Researcher: A lone tryptophan sits among leucines and charged residues on a helical face of our target, a CBS domain-containing protein from Lachnospiraceae.

The target sequence is MNILFFMTPKCDVAYVEEEDSLRNTLEKMEYHRYSSIPVLTKDGKFAGTLTEGDLLWEIKNQLKLDLREAEKIMVKDIPMCKHYEAVDINSSMESLVHRAVTQNFVPVVDDLGHFIGMVKRREIMNYLYRHADFQNFGHSDIMAFPVEDSSLTG

Our starting two-helix minibinder is MSERERERERERERRRAILLPKAMALAKKALEAREDGGGAVSPEYEAAKQEAFRIALELIRSN

Predicted structure:
Amino acid sequence: MNILFFMTPKCDVAYVEEEDSLRNTLEKMEYHRYSSIPVLTKDGKFAGTLTEGDLLWEIKNQLKLDLREAEKIMVKDIPMCKHYEAVDINSSMESLVHRAVTQNFVPVVDDLGHFIGMVKRREIMNYLYRHADFQNFGHSDIMAFPVEDSSLTG
Amino acid sequence: MSERERERERERERRRAILLPKAMALAKKALEAREDGGGAVSPEYEAAKQEAFRIALELIRSN
Repeated sequence: MNILFFMTPKCDVAYVEEEDSLRNTLEKMEYHRYSSIPVLTKDGKFAGTLTEGDLLWEIKNQLKLDLREAEKIMVKDIPMCKHYEAVDINSSMESLVHRAVTQNFVPVVDDLGHFIGMVKRREIMNYLYRHADFQNFGHSDIMAFPVEDSSLTG
Repeated sequence: MSERERERERERERRRAILLPKAMALAKKALEAREDGGGAVSPEYEAAKQEAFRIALELIRSN
């Protein structure tokens, strides 16, 4: 099984960089309807993931009066949950499924940590659905729900 | 700095003093609604989140 068949390549992924502003991040997540967004270094390495929860916590806990410089708040200044784990292109479907339990996408990196794409949870579920043998269990008894067509959700 | 610039700065500070606590409260409400819903997206979560983000963007853009 080749992960590249399920992967959304980097050129088709909306992401932010560590020095991008909070404003740009909020706008990008709203435009693409992402609940989480990959964070890259300037050099294109995977650096983490920002979620709607991280942004809500930042807003909730913003107590400093110096928000006059708010447009200069950078992604790297926001506490991130770094529990999104990446895989490489040689990873198994089992590895993808394992990460998809807690991650709405799985980052894909090369040997040096550069971000080359991501696999959406929806794509993993679609693969499992298409390749599951449902003939032994009847037709609609086992799994009969539509998979939502949408952006990254958390 | 001109007197007009100082007045504009004071006006921004007053507006910020009103809006920032509102955005913080809405973000707290959204986080609580998400926790109470067991991870499911609810209308309460979406409404509070959208308004918190809108106000945060307004504050950032008005600087």

Modeller: Both binder helices lie against that face, around target Leu56, Trp57 and Ile59. Every structure and effect here is predicted by computation, not measured.

Researcher: What about E13Q+M24L? In the binder's first helix, Glu13 forms a salt bridge with target Arg68, and Met24 rests on target Leu63.

Modeller: The design is expected to be a much weaker binder, with no reliable placement on the target. Losing the charge pair or methionine's flexibility could explain it.

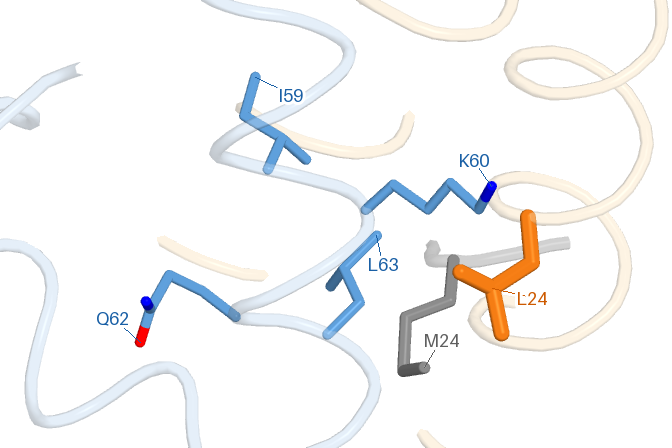
M24L near target Ile59, Lys60 and Leu63, with the old side chain gray, the new one orange and target residues blue. Dashes in these pictures mark polar contacts in a single prediction; the text follows the consensus of the predictions, so the two can differ.

Researcher: And M24Y+L31E+N63Y? Besides Met24, this replaces Leu31, which covers target Leu56, Trp57 and Lys60, and terminal Asn63, which hydrogen-bonds to the backbone of target Leu67 and Arg68.

Modeller: That is expected to reduce affinity, and the docking is uncertain. A charge against the hydrophobic patch is one plausible cost.

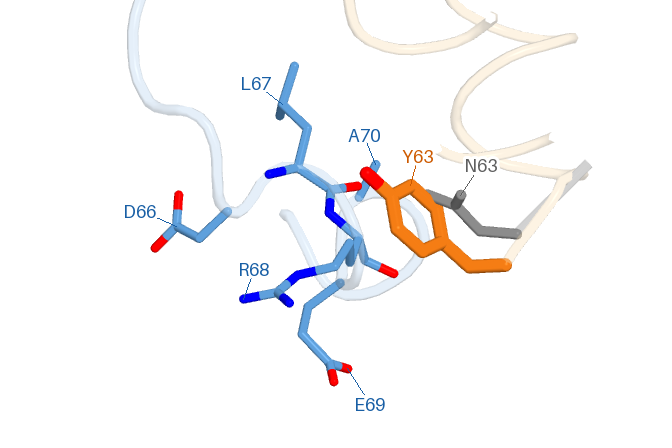
N63Y overlaid on the parent's pose, near target Leu67 and Arg68.

Researcher: Next is V41D+F53Y. Loop residue Val41 has no lasting contact, while Phe53, in the second helix, touches target Leu26, Glu52, Leu55, Leu56 and Ile59.

Modeller: This is expected to enhance affinity greatly, and it becomes the parent. Tyr53 meets target Leu26, Glu30, Leu55 and Ile59, and binder Glu46 gains a salt bridge with target Arg33. Tyrosine may suit a hydrophobic patch with a polar rim, though Asp41 could contribute without touching the target.

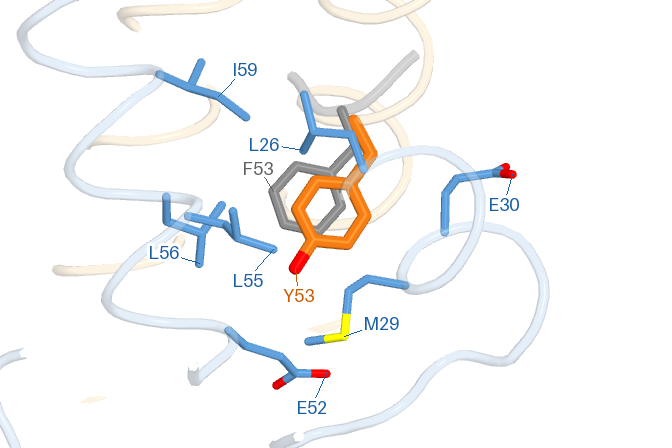
F53Y among target Leu26, Glu30, Leu55 and Ile59.

Researcher: How about L20V+K49L+L59G? Leu20 lies against target Leu63 and Lys64, Lys49 pairs with target Glu52 and touches Leu56, and Leu59 grazes target Leu67.

Modeller: A much weaker binder is expected, with no dependable pose. The salt bridge cannot form, and glycine may destabilize the second helix.

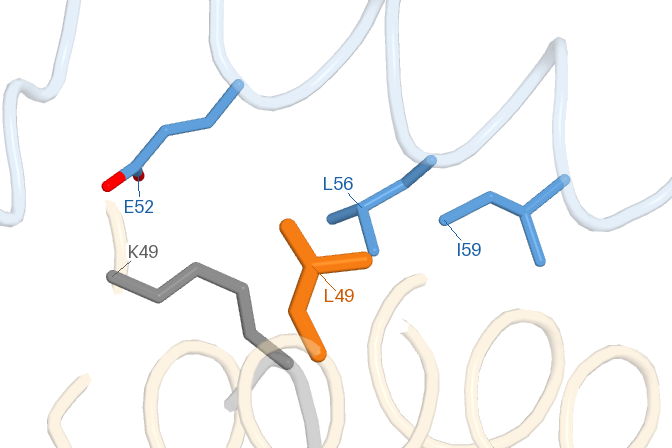
K49L overlaid on the parent's pose, near target Glu52 and Leu56.

Researcher: Take R34H+I60V. Arg34 brushes target Glu52 and Gly53, and Ile60 nestles against target Arg23, Leu67 and Ala70.

Modeller: The pair is expected to reduce affinity sharply, and no clear arrangement emerges. Valine may underfill Ile60's niche, but the histidine could also matter.

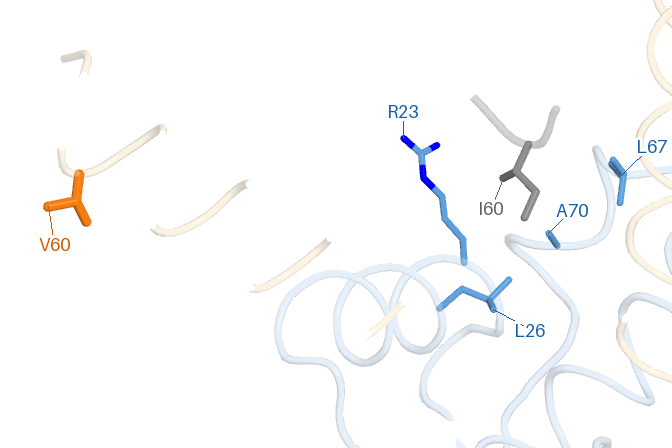
I60V overlaid on the parent's pose, near target Arg23, Leu67 and Ala70.

Researcher: What of A27L+Y45F? Ala27 faces target Leu56, Ile59 and Lys60. Tyr45 hydrogen-bonds to target Glu52 and leans on Leu56.

Modeller: Expect a far weaker binder, whose position is unresolved. Leucine may crowd the space alanine occupies, and phenylalanine gives up the hydrogen bond.

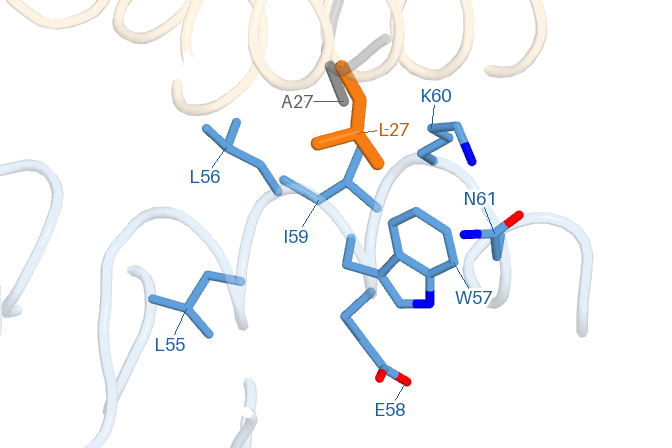
A27L overlaid on the parent's pose, near target Leu56, Ile59 and Lys60.

Researcher: Suppose Y45F comes in K28E+A40G+Y45F instead. Lys28 lies against target Lys60, and loop residue Ala40 makes no regular contact.

Modeller: This combination is expected to enhance affinity and is the new parent. Phe45 still touches target Glu52 and Leu56, and Gly40 skims Glu52. Glu28 stays beside target Lys60, probably relieving repulsion. The tyrosine hydroxyl looks dispensable, which casts suspicion on A27L in the previous design.

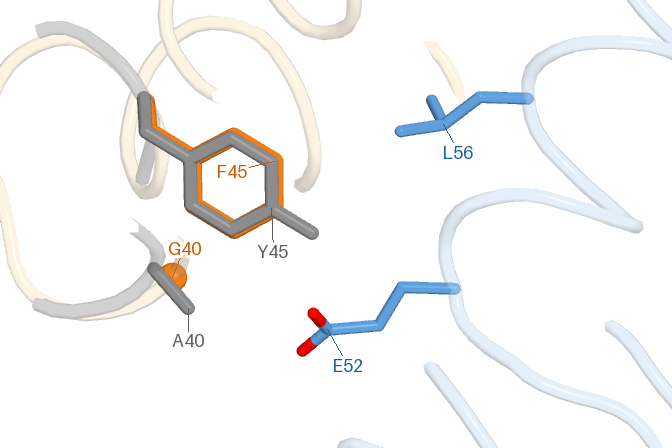
Y45F and A40G near target Glu52 and Leu56.

Researcher: Then S42D+Y53F? Ser42 is a loop residue without stable contacts, and Tyr53 now touches target Leu26, Met29, Glu30 and Ile59.

Modeller: It is expected to be a much weaker binder, lacking a trustworthy pose. That fits a preference for tyrosine at 53, although a loop mutation again accompanies the swap.

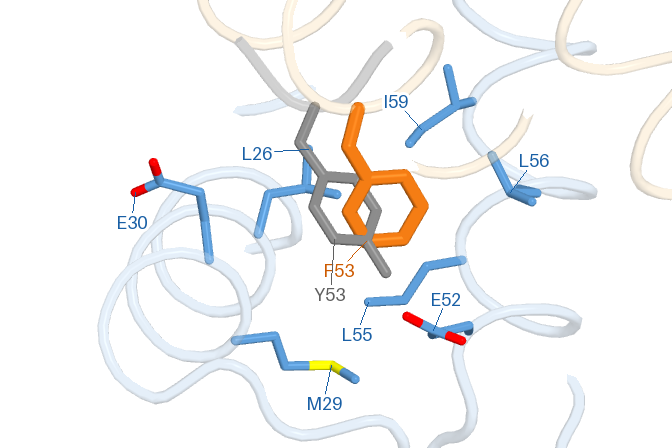
Y53F among target Leu26, Met29, Glu30 and Ile59.

Researcher: Consider A23L+R34L. Ala23 only just reaches target Ile59, and Arg34 sits close to the similarly charged target Lys82.

Modeller: A stronger binder is expected, so both mutations join the parent. Leu23 contacts target Ile59 and Leu63, Leu34 lightly touches target Glu52, Gly53 and Leu56, and binder Glu28 now forms a salt bridge with target Lys60. Added hydrophobic contact and reduced repulsion may both help.

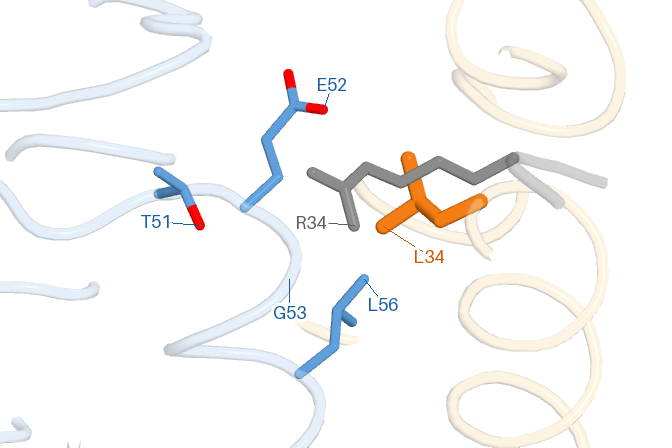
R34L near target Glu52, Gly53 and Leu56.

Researcher: And R16I+L34I+K49Y? Arg16 hydrogen-bonds to the backbone of target Asp66, close to Arg68. Leu34 has those light contacts, and Lys49 pairs with target Glu52.

Modeller: Together they are expected to reduce affinity greatly, leaving the binding mode uncertain. Neither replacement at 16 or 49 can make the old polar interaction, which may be the cause.

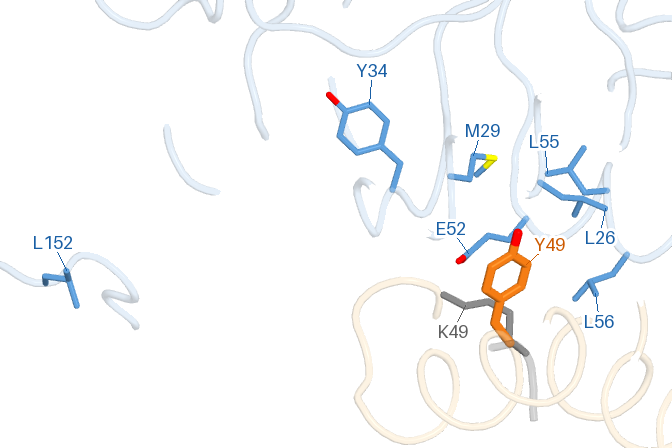
K49Y near target Tyr34, Glu52 and Leu56.

Researcher: What does P21A+F45L do? Pro21, in the first helix, has no consistent contact, and Phe45 rests on target Glu52.

Modeller: The result is expected to be a far weaker binder. Neither new residue holds a contact, and binder Ala30 slips off target Leu56. Leucine may lack the ring's reach, or removing proline may reshape the helix.

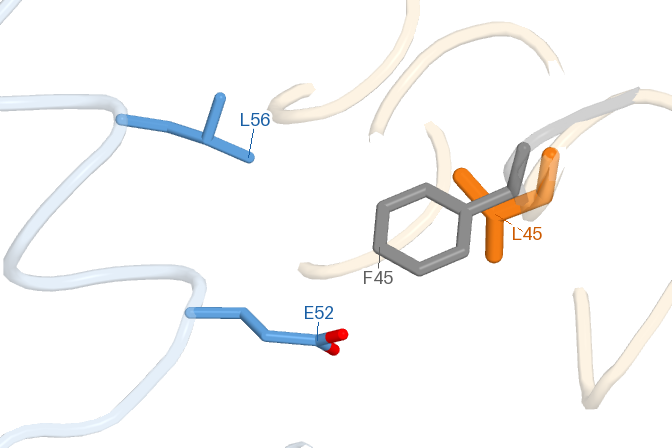
F45L near target Glu52 and Leu56.

Researcher: How does A30Q+A52K fare? Ala30 sits against target Leu56, and Ala52 is at its edge.

Modeller: Those are expected to reduce affinity severely, with no convincing complex. Long polar side chains probably suit that leucine's surroundings poorly.

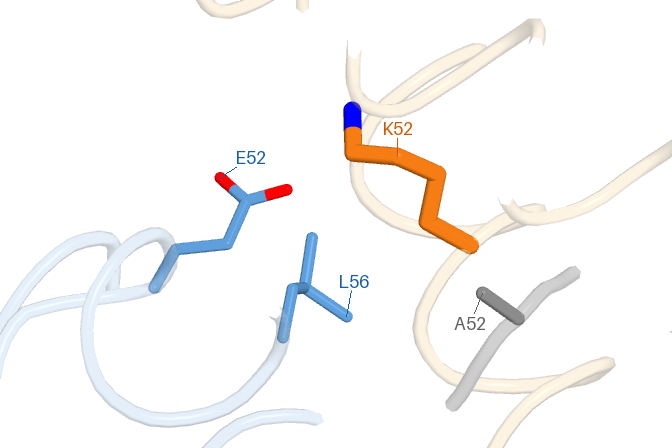
A52K near target Glu52 and Leu56.

Researcher: Now A33Q+K49A+Y53L. Ala33 has no persistent contact, Lys49 pairs with target Glu52, and Tyr53 spans target Leu26, Met29, Glu30 and Ile59.

Modeller: A much weaker binder is expected, and its placement is doubtful. Removing both the salt bridge and the ring likely costs too much, though their shares are unknown.

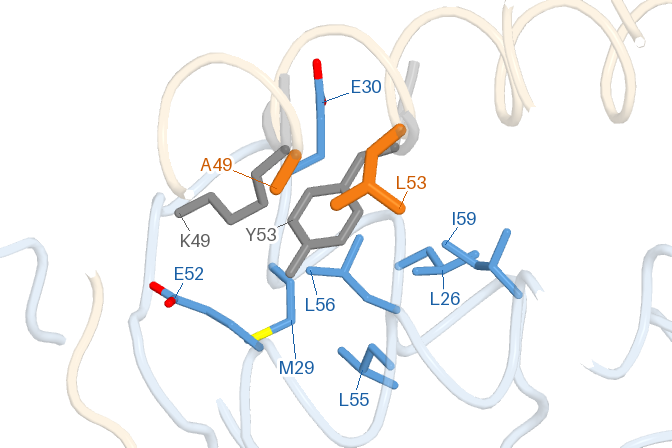
Y53L and K49A overlaid on the parent's pose, near target Leu26, Glu30, Glu52 and Ile59.

Researcher: What about M24F+A27I? Met24 touches target Lys60 and Leu63, while Ala27 now just grazes target Leu56.

Modeller: This is expected to reduce affinity. Phe24 keeps only target Leu63, while Ile27 reaches target Leu56, Ile59 and Lys60. Those extra contacts don't explain the loss, but bulk here may strain the fit.

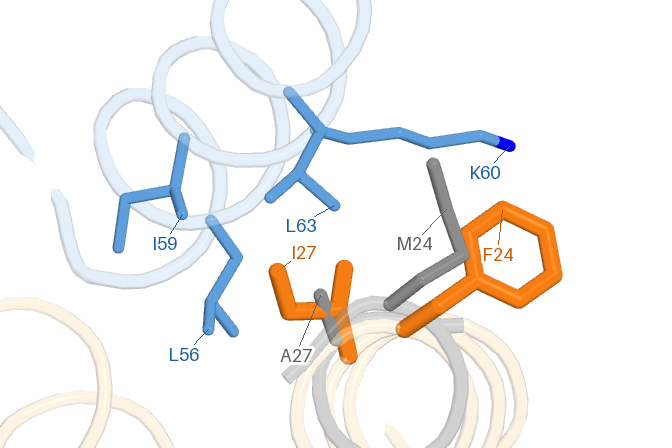
M24F and A27I near target Leu56, Ile59, Lys60 and Leu63.

Researcher: And A30L+G38I? Ala30 touches target Leu56, and loop residue Gly38 has no lasting contact.

Modeller: The design is expected to be a stronger binder and becomes the parent. Leu30 lies on target Leu56, Ile38 makes no steady contact, and binder Lys49 gains a hydrogen bond to the backbone of target Tyr34. Leucine may cover Leu56 better than alanine or glutamine, though the loop mutation could also help.

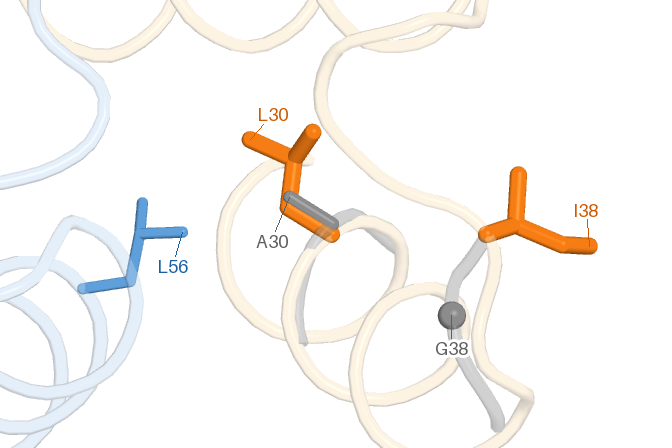
A30L and G38I, with target Leu56.

Researcher: Take R16E+L23Y+G40A. Arg16 bonds to the backbone of target Asp66, Leu23 touches target Ile59 and Leu63, and Gly40 has no stable contact.

Modeller: That is expected to reduce affinity greatly. Glu16 rests on target Leu67, and Ala40 remains unengaged. Tyr23 hydrogen-bonds to the backbone of target Leu56 and touches Ile59, Lys60 and Leu63, but the salt bridge from binder Glu13 to target Arg68 disappears, as does binder Glu28's packing against target Lys60. The larger ring may displace the first helix, or Glu16 may disturb its charge balance.

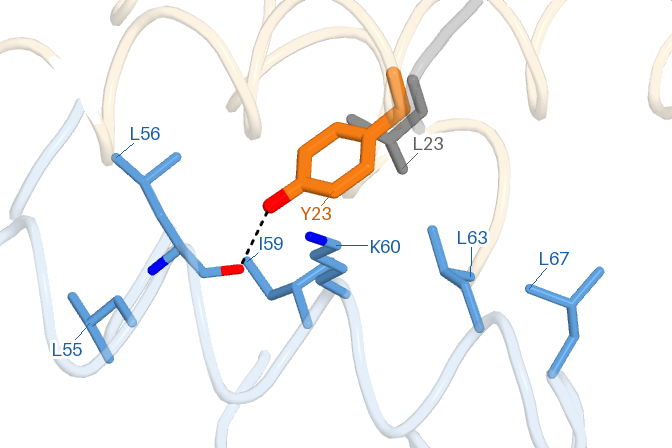
L23Y near target Leu56, Ile59, Lys60 and Leu63.

Researcher: Which design comes out best overall?

Modeller: The one carrying A23L+K28E+A30L+R34L+G38I+A40G+V41D+Y45F+F53Y. It has a confidently modelled interface and is expected to be a much stronger binder than the start.

Its sequence is MSERERERERERERRRAILLPKLMALAEKLLEALEDGIGGDSPEFEAAKQEAYRIALELIRSN

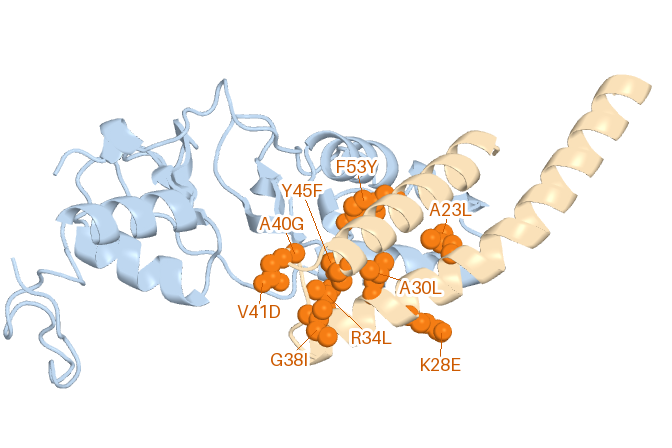
The final complex, with the target pale blue, the binder pale orange and side chains that differ from the start as orange spheres.

Researcher: So what does this target want from a binder?

Modeller: The predictions favor hydrophobic cover for target Leu56, Trp57, Ile59 and Leu63, supplied by binder leucines at 23, 30 and 31 and methionine at 24. They also favor tyrosine at 53 between target Leu26 and Glu30, isoleucine at 60 by target Ala70, and an aromatic ring at 45 and leucine at 34 beside target Glu52.

Around that core, they favor complementary charges: binder Glu13, Glu28 and Lys49 opposite target Arg68, Lys60 and Glu52. Binder Arg16, which reaches the backbone of target Asp66, also seems worth keeping.

They disfavor bulk at binder position 27, aromatic rings at 23 and 24, polar side chains around target Leu56, and loss of Lys49 or Tyr53. Because every design combines mutations, each of these preferences remains an inference.